Designing a minibinder against a DUF1353 protein

A tryptophan on a β-strand is the landmark of this site, on a DUF1353 domain-containing protein from unclassified Syntrophaceae. All structures and outcomes here are model predictions, untested by experiment.

Target: MPFDSYLDARQVTAKEWMLLKPLVYDAGRFGKFTVPEGFTCDFCSVPRVPFAYLVCGGIGQGAGTVHDYAYRTGKNDDGKVLTRDEADRVFYMALRDLGIEPWKAGLMHKAVRMFAGKIWDAYRRKDK

Starting binder, 77 residues: ELPYARLNLAHPPFSQLLMRRRVEFARALLDGDESVTVTVRGRRVRVLAVESTDRYIRIRATDDDGRVVAEAEVPRQ

Co-folded model of the target and the binder:
Amino acid sequence: MPFDSYLDARQVTAKEWMLLKPLVYDAGRFGKFTVPEGFTCDFCSVPRVPFAYLVCGGIGQGAGTVHDYAYRTGKNDDGKVLTRDEADRVFYMALRDLGIEPWKAGLMHKAVRMFAGKIWDAYRRKDK
Amino acid sequence: ELPYARLNLAHPPFSQLLMRRRVEFARALLDGDESVTVTVRGRRVRVLAVESTDRYIRIRATDDDGRVVAEAEVPRQ
């Protein structure tokens, strides 16, 4: 199982949840992602698109957490540097591993492809 | 004071169901039901209240094998 643990989290705002324990996702050829305890995210990586947020309905909380972490770090656990395309593919894979239907996972993937580029670029500027 | 959740990612359909419907399940349990049973993909999930305080009710969903599939706090109203 690519996700082999519980997602333990505490809500810290109306939209954001904080991890109480590490979350590990095995993204196959893209490597592993260990999201540390204390990490906060909105559980869905498409909060800037209200329509897609309605479709998500809180689905895929683990996938949103991994995606946000991959965006912030730009790399996997082995230190391999990711492209944005790879991070967004990891998001799609995680959604599918959580049982999200292909059409919903595809819609959410398309949304991050269309709308999350500026967020990615902002994190990459901090890497310099 | 803010609610927490625990989701078993090895059983995502049940975890997602609990989070989507947690307020509905909490209402039924507070109204006196001993449990709420739902079927997901032919498997039964039973939702129980496991802790009740003046601020929250903690609900837990288990499958027929006794595995915890999710747990969440729902604010009392």
């Amino acid at each position: 199982m690519p996700f082999d643990s519980y997602l333990d989290a505490r809500q810290v705002t109306a939209k954001e949840w904080m991890l109480l324990k590490p979350l590990v996702y095995d993204a196959g050829r893209f490597g592993k992602f260990t999201v540390p305890e204390g990490f906060t995210c909105d559980f869905c990586s498409v909060p800037r698109v209200p329509f897609a947020y309605l479709v998500c309905g809180g689905i895929g909380q683990g996938a949103g957490t991994v995606h946000d972490y991959a965006y912030r770090t730009g790399k996997n656990d082995d230190g391999k540097v990711l492209t944005r395309d790879e991070a967004d593919r990891v998001f799609y894979m995680a959604l599918r591993d959580l049982g999200i239907e292909p059409w919903k996972a595809g819609l959410m993937h398309k949304a991050v492809r269309m709308f999350a580029g500026k967020i990615w670029d902002a994190y990459r500027r901090k890497d310099k | 004071e803010l609610p927490y959740a625990r989701l078993n990612l090895a059983h995502p359909p049940f975890s997602q169901l609990l989070m989507r419907r947690r307020v509905e399940f909490a209402r039924a349990l507070l109204d006196g039901d001993e449990s709420v049973t739902v079927t997901v993909r032919g498997r039964r999930v039973r939702v129980l209240a496991v802790e009740s305080t003046d601020r929250y009710i903690r609900i837990r969903a288990t499958d027929d094998d006794g595995r915890v599939v999710a747990e969440a706090e729902v604010p009392r109203q």

The binder's first strand pairs with target residues L7 to Q11, beside the tryptophan, W17. Its following loop and helix reach target F3, I59 and L98. Each step makes swaps in the parent sequence, the best design so far.

1. Problem: Assess whether L2T+A10N damages binding. Solution: It doesn't; predicted binding improves, and both swaps stay. In the binder's opening loop, T2 gives up leucine's contact with target V12 but hydrogen-bonds to the Q11 backbone. Binder A10 only grazed target M1 and F3; N10 rests against both and bonds to the F3 backbone. Either polar group may help by pairing with exposed main chain.

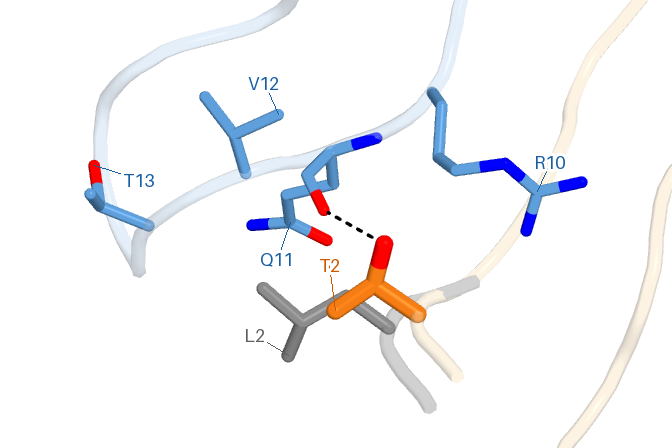
L2T beside target R10, Q11, V12 and T13, with the old side chain gray, the new one orange and target residues blue. Only one of the repeated predictions is pictured each time, with dashes for its possible hydrogen bonds; the text follows the consensus of the predictions, so the two can differ.

2. Problem: If the A5I+P13R+L48R variant were made, would it lose grip? Solution: No, its modelled grip tightens, making it the parent sequence. On the binder's first strand, I5 keeps alanine's contact with target W17 and adds nonpolar contact with A9 and F43. On the helix, R13 forms a salt bridge with target E101 and bonds to the G99 backbone, where proline had no steady contact. Binder position 48 stays off the interface.

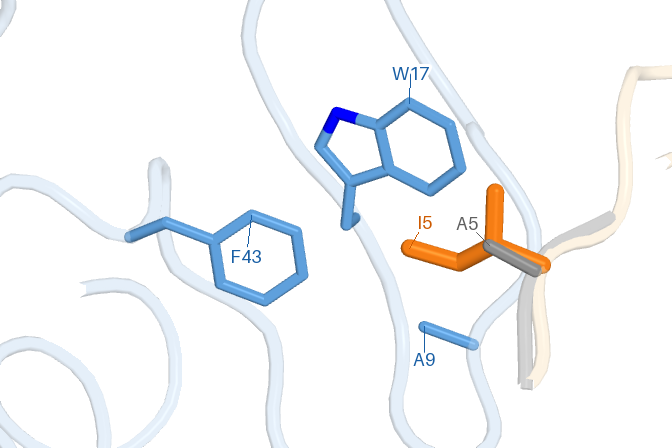
A5I with target A9, W17 and F43.

3. Problem: Should I5L+R13P bind worse than the parent sequence? Solution: Yes, it is predicted to bind worse and is dropped. Binder L5 still meets target W17, but its side chain loses A9 and F43, while P13 forfeits the E101 and G99 interactions. Isoleucine's shape, arginine's charge or both probably matter.

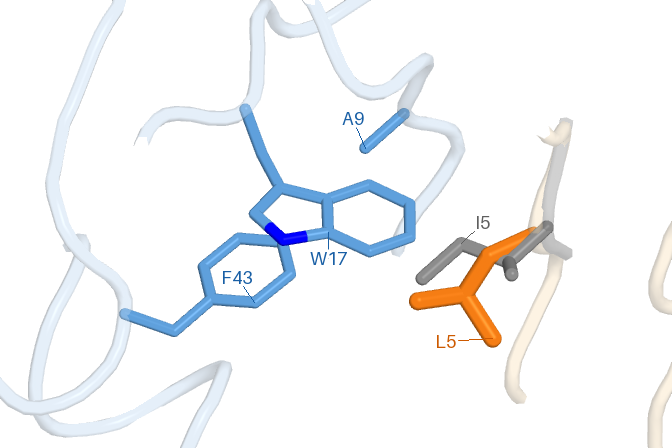
I5L with target A9, W17 and F43.

4. Problem: Assess whether Y4E+R6K+N10S damages binding. Solution: It does; predicted binding suffers badly, with no reliable placement, and the variant is discarded. In the parent sequence, binder Y4 hydrogen-bonds to target D8 and leans on L20, R6 salt-bridges D8, and N10 touches M1. Glutamate near D8 could be repelled, though the other swaps may share the blame.

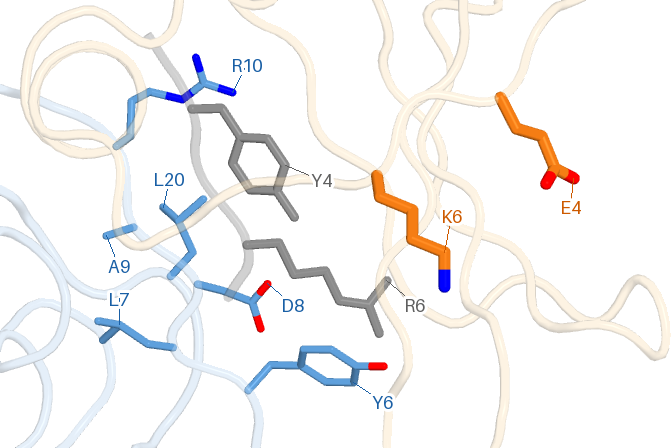
R6K and Y4E laid onto the earlier pose, near target Y6, D8, R10 and L20.

5. Problem: Would the N8S+R20Y variant lose grip? Solution: Yes, its computed grip loosens sharply, so the parent sequence stands. Binder loop residue N8 lay against target Y6, while helix residue R20 just brushed G57. Serine may be too small or tyrosine too bulky, but without a dependable model the cause stays open.

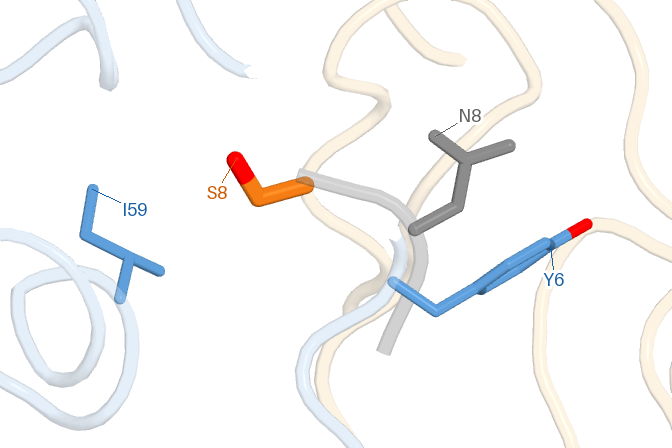
N8S laid onto the earlier pose, near target Y6 and I59.

6. Problem: Should P3V+R6K bind worse than the parent sequence? Solution: Yes, far worse in prediction, with no credible docking, and it is set aside. Binder P3 paired with target Q11 through the backbone. Lysine at binder position 6 keeps the charge but lacks arginine's flat, forked tip for engaging target Y6 and D8. R6K also appears in step 4, making it a suspect.

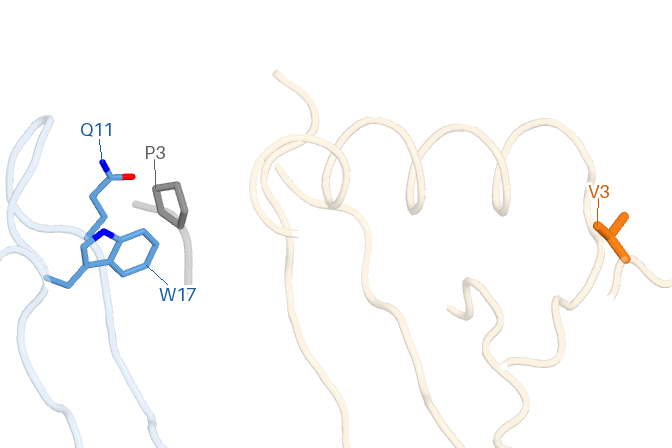
P3V laid onto the earlier pose, near target Q11 and W17.

7. Problem: Assess whether E1Q+P3L damages binding. Solution: It doesn't; predicted binding improves, and both swaps carry forward. Binder L3 keeps proline's backbone bond to target Q11, and Q1 loses glutamate's faint touch on R10. Binder T2 also loses hydrogen bonds, and E73 its salt bridge to target R10, so the contacts don't explain the gain.

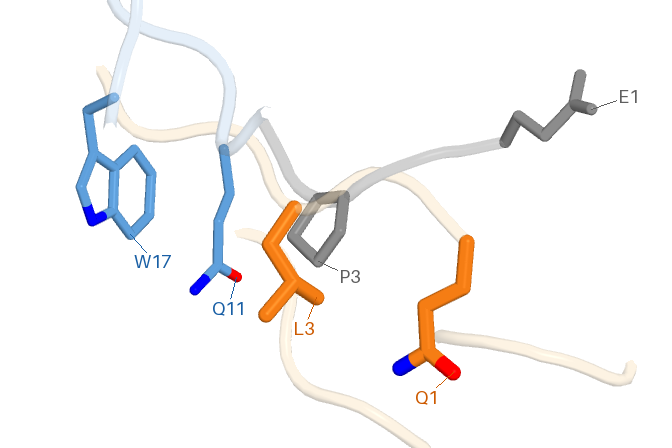
P3L and E1Q with target Q11 and W17.

8. Problem: If the I5L+R6F variant were made, would it lose grip? Solution: Yes, its modelled grip loosens greatly, and it is rejected. No trustworthy complex emerges. Binder I5 nestled against target A9, W17 and F43, and R6 against Y6 and D8. I5L also figures in step 3; the steeper fall here may reflect phenylalanine's inability to complement the acidic D8.

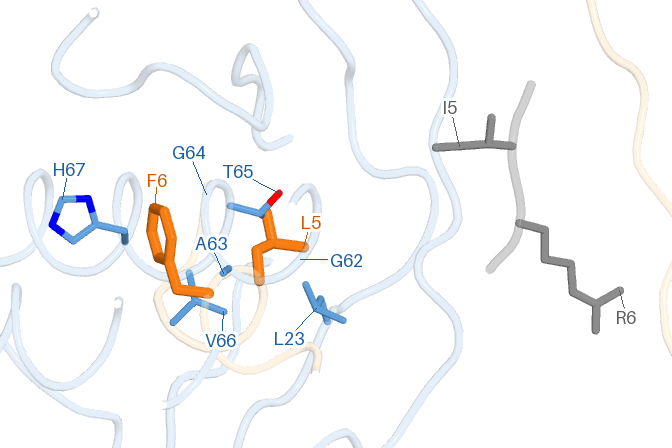
I5L and R6F laid onto the earlier pose, with target L23 and G62 to H67.

9. Problem: Should L3I+L7V bind worse than the parent sequence? Solution: Yes, it is expected to bind far worse and is not kept. Both binder positions made strand-pairing bonds, L3 with target Q11 and L7 with target L7, whose side chain it also touched. Shorter valine might miss that nonpolar contact, but the variant's placement is too uncertain to tell.

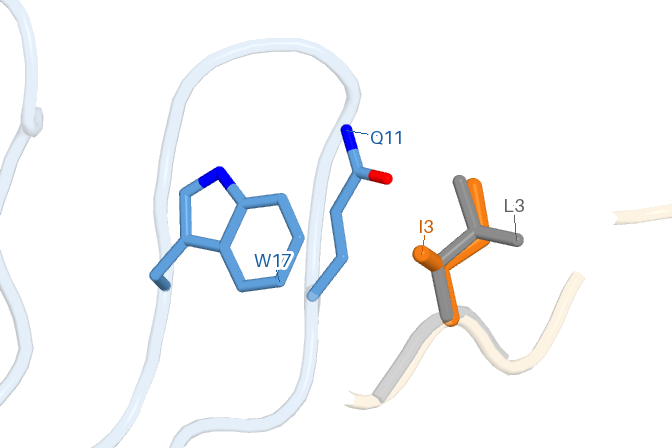
L3I with target Q11 and W17.

10. Problem: Assess whether P12V+L18F damages binding. Solution: It doesn't; computed binding improves, giving a new parent sequence. On the binder's helix, V12 sits against target L98 as proline did, and position 18 stays out of contact. Binder I5 now reaches target L7, and S15 reaches I59, suggesting an indirect benefit from a shifted fit.

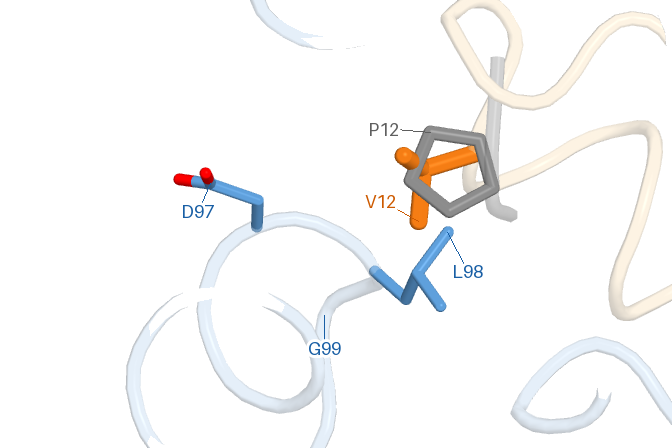
P12V with target D97, L98 and G99.

11. Problem: Would the Y4Q+L7Q variant lose grip? Solution: Yes, its predicted grip loosens greatly, and it is dropped. Binder Q4 still touches target R10 and L20 but loses tyrosine's hydrogen bond to D8 and its contact with D8 and A9. Binder Q7 keeps the strand pairing but loses side-chain contact with target L7. Backbone pairing alone seems insufficient.

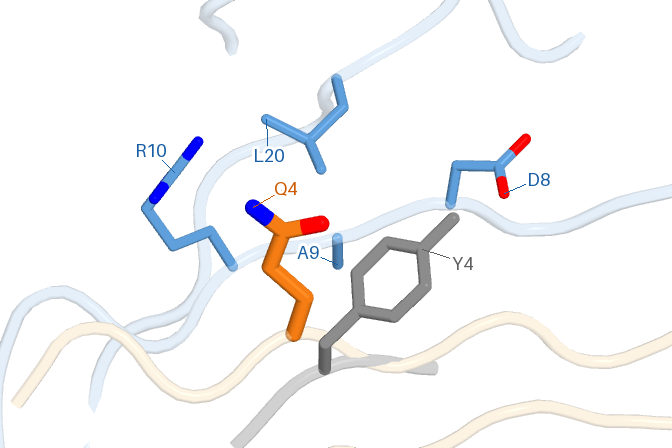
Y4Q with target D8, A9, R10 and L20.

12. Problem: Should L3V+Y4F+R6F bind worse than the parent sequence? Solution: Yes, far worse in the model, which cannot place it reliably, so it is discarded. Binder L3 paired with target Q11, while Y4 and R6 both met D8. The phenylalanines remove a hydroxyl and a positive charge, plausibly leaving that aspartate without polar partners.

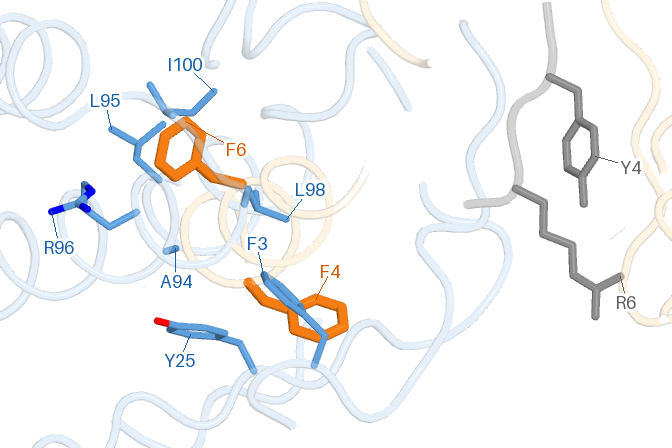
Y4F and R6F laid onto the earlier pose, with target F3, Y25, L98 and I100.

13. Problem: Assess whether V68L+E73H damages binding. Solution: It does; predicted binding suffers, and the parent sequence stays. In a distant binder loop, L68 keeps valine's backbone bond to target Y6 and adds contact with it. On the fifth strand, H73 loses glutamate's salt bridge to target R10. That could outweigh the gain, although step 7 improves despite losing the same bridge.

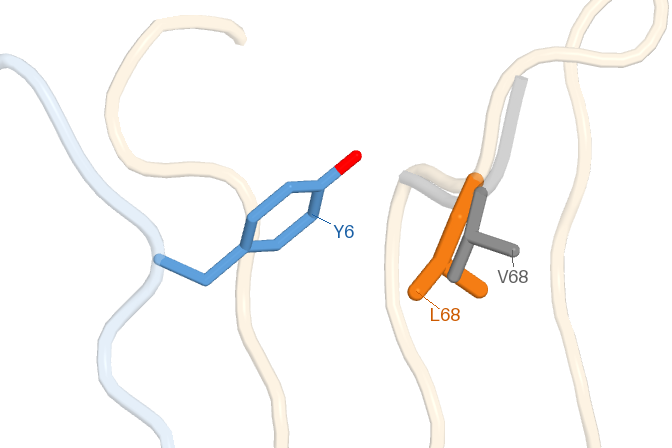
V68L with target Y6.

14. Problem: If the Y4H+Q16M variant were made, would it lose grip? Solution: Yes, its computed grip loosens sharply, and it is rejected. Binder H4 retains target R10 but loses D8, A9 and L20. On the helix, M16 touches target I59 and G99 but cannot reproduce glutamine's hydrogen bond to the L98 backbone. Either lost anchor could be responsible.

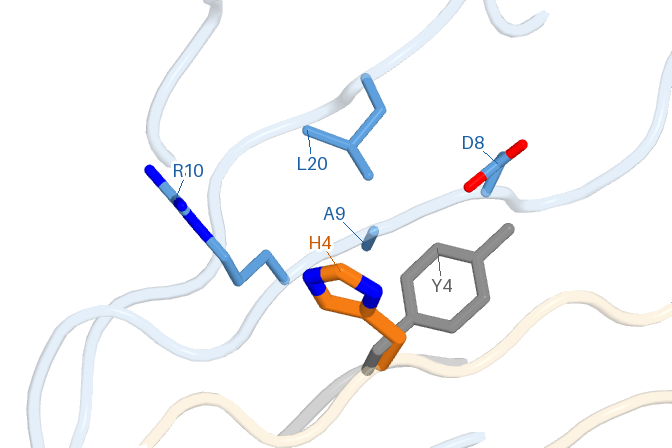
Y4H with target D8, A9, R10 and L20.

15. Problem: Should S15A+R22H bind worse than the parent sequence? Solution: No, it is predicted to bind better, and both swaps are kept. On the binder's helix, A15 touches target I59 more lightly than serine did, while H22 meets W17, where arginine had no steady contact. Binder Q1 gains target Q11 and T13, though L3 loses its Q11 bond. Ring contact with the tryptophan may contribute.

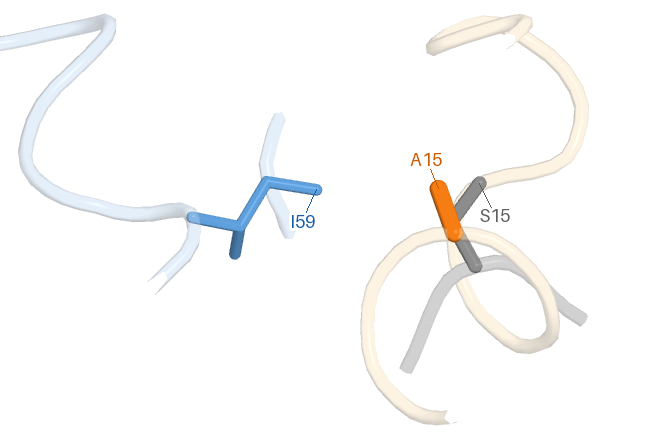
S15A with target I59.

16. Problem: Assess whether I5E+N8F damages binding. Solution: It does; predicted binding suffers severely, no convincing complex forms, and the variant is dropped. E5 puts a charge where binder I5 met nonpolar target A9 and W17, probably a costly burial. F8 may also crowd target Y6, which asparagine touched.

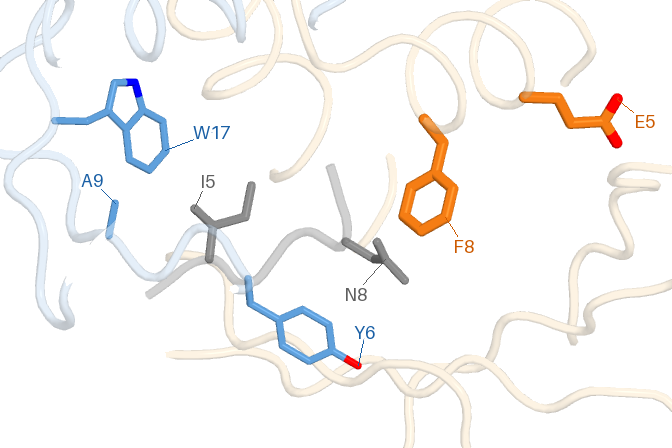
I5E and N8F laid onto the earlier pose, near target Y6, A9 and W17.

The best design comes from step 15. It has a confidently modelled interface and is predicted to bind far better than the start.

Final binder: QTLYIRLNLNHVRFAQLFMRRHVEFARALLDGDESVTVTVRGRRVRVRAVESTDRYIRIRATDDDGRVVAEAEVPRQ

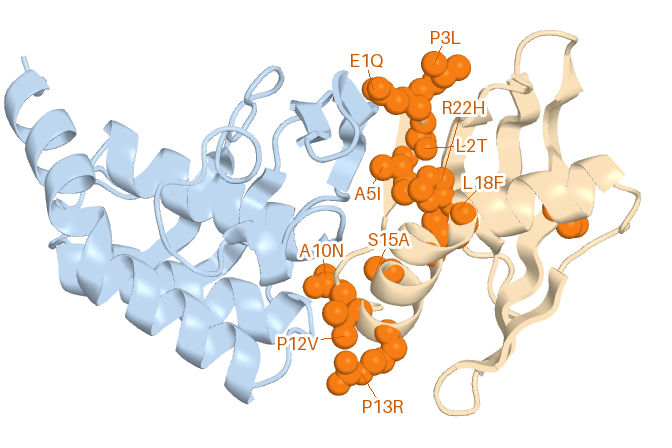
The final complex, target pale blue and binder pale orange, with side chains changed from the start as orange spheres.

The predictions favor a binder strand paired along target L7 to Q11. On it, they favor tyrosine at position 4 and arginine at 6 to engage target D8, isoleucine at 5 against A9 and W17, and leucine at 7 against target L7 and I59. Binder N8 lies against target Y6, and L9, never varied, contacts the nonpolar F3, L7, I59 and L98.

Around this core, the models favor polar binder residues T2, N10 and Q16 bonding to the target's backbone, nonpolar V12 beside target L98, and binder M19 and H22 against W17. They disfavor stripping target D8 of polar partners, placing charge against W17, and replacing binder residues 4 to 8 of the final design. Because swaps always come in groups, each single-position preference remains an inference.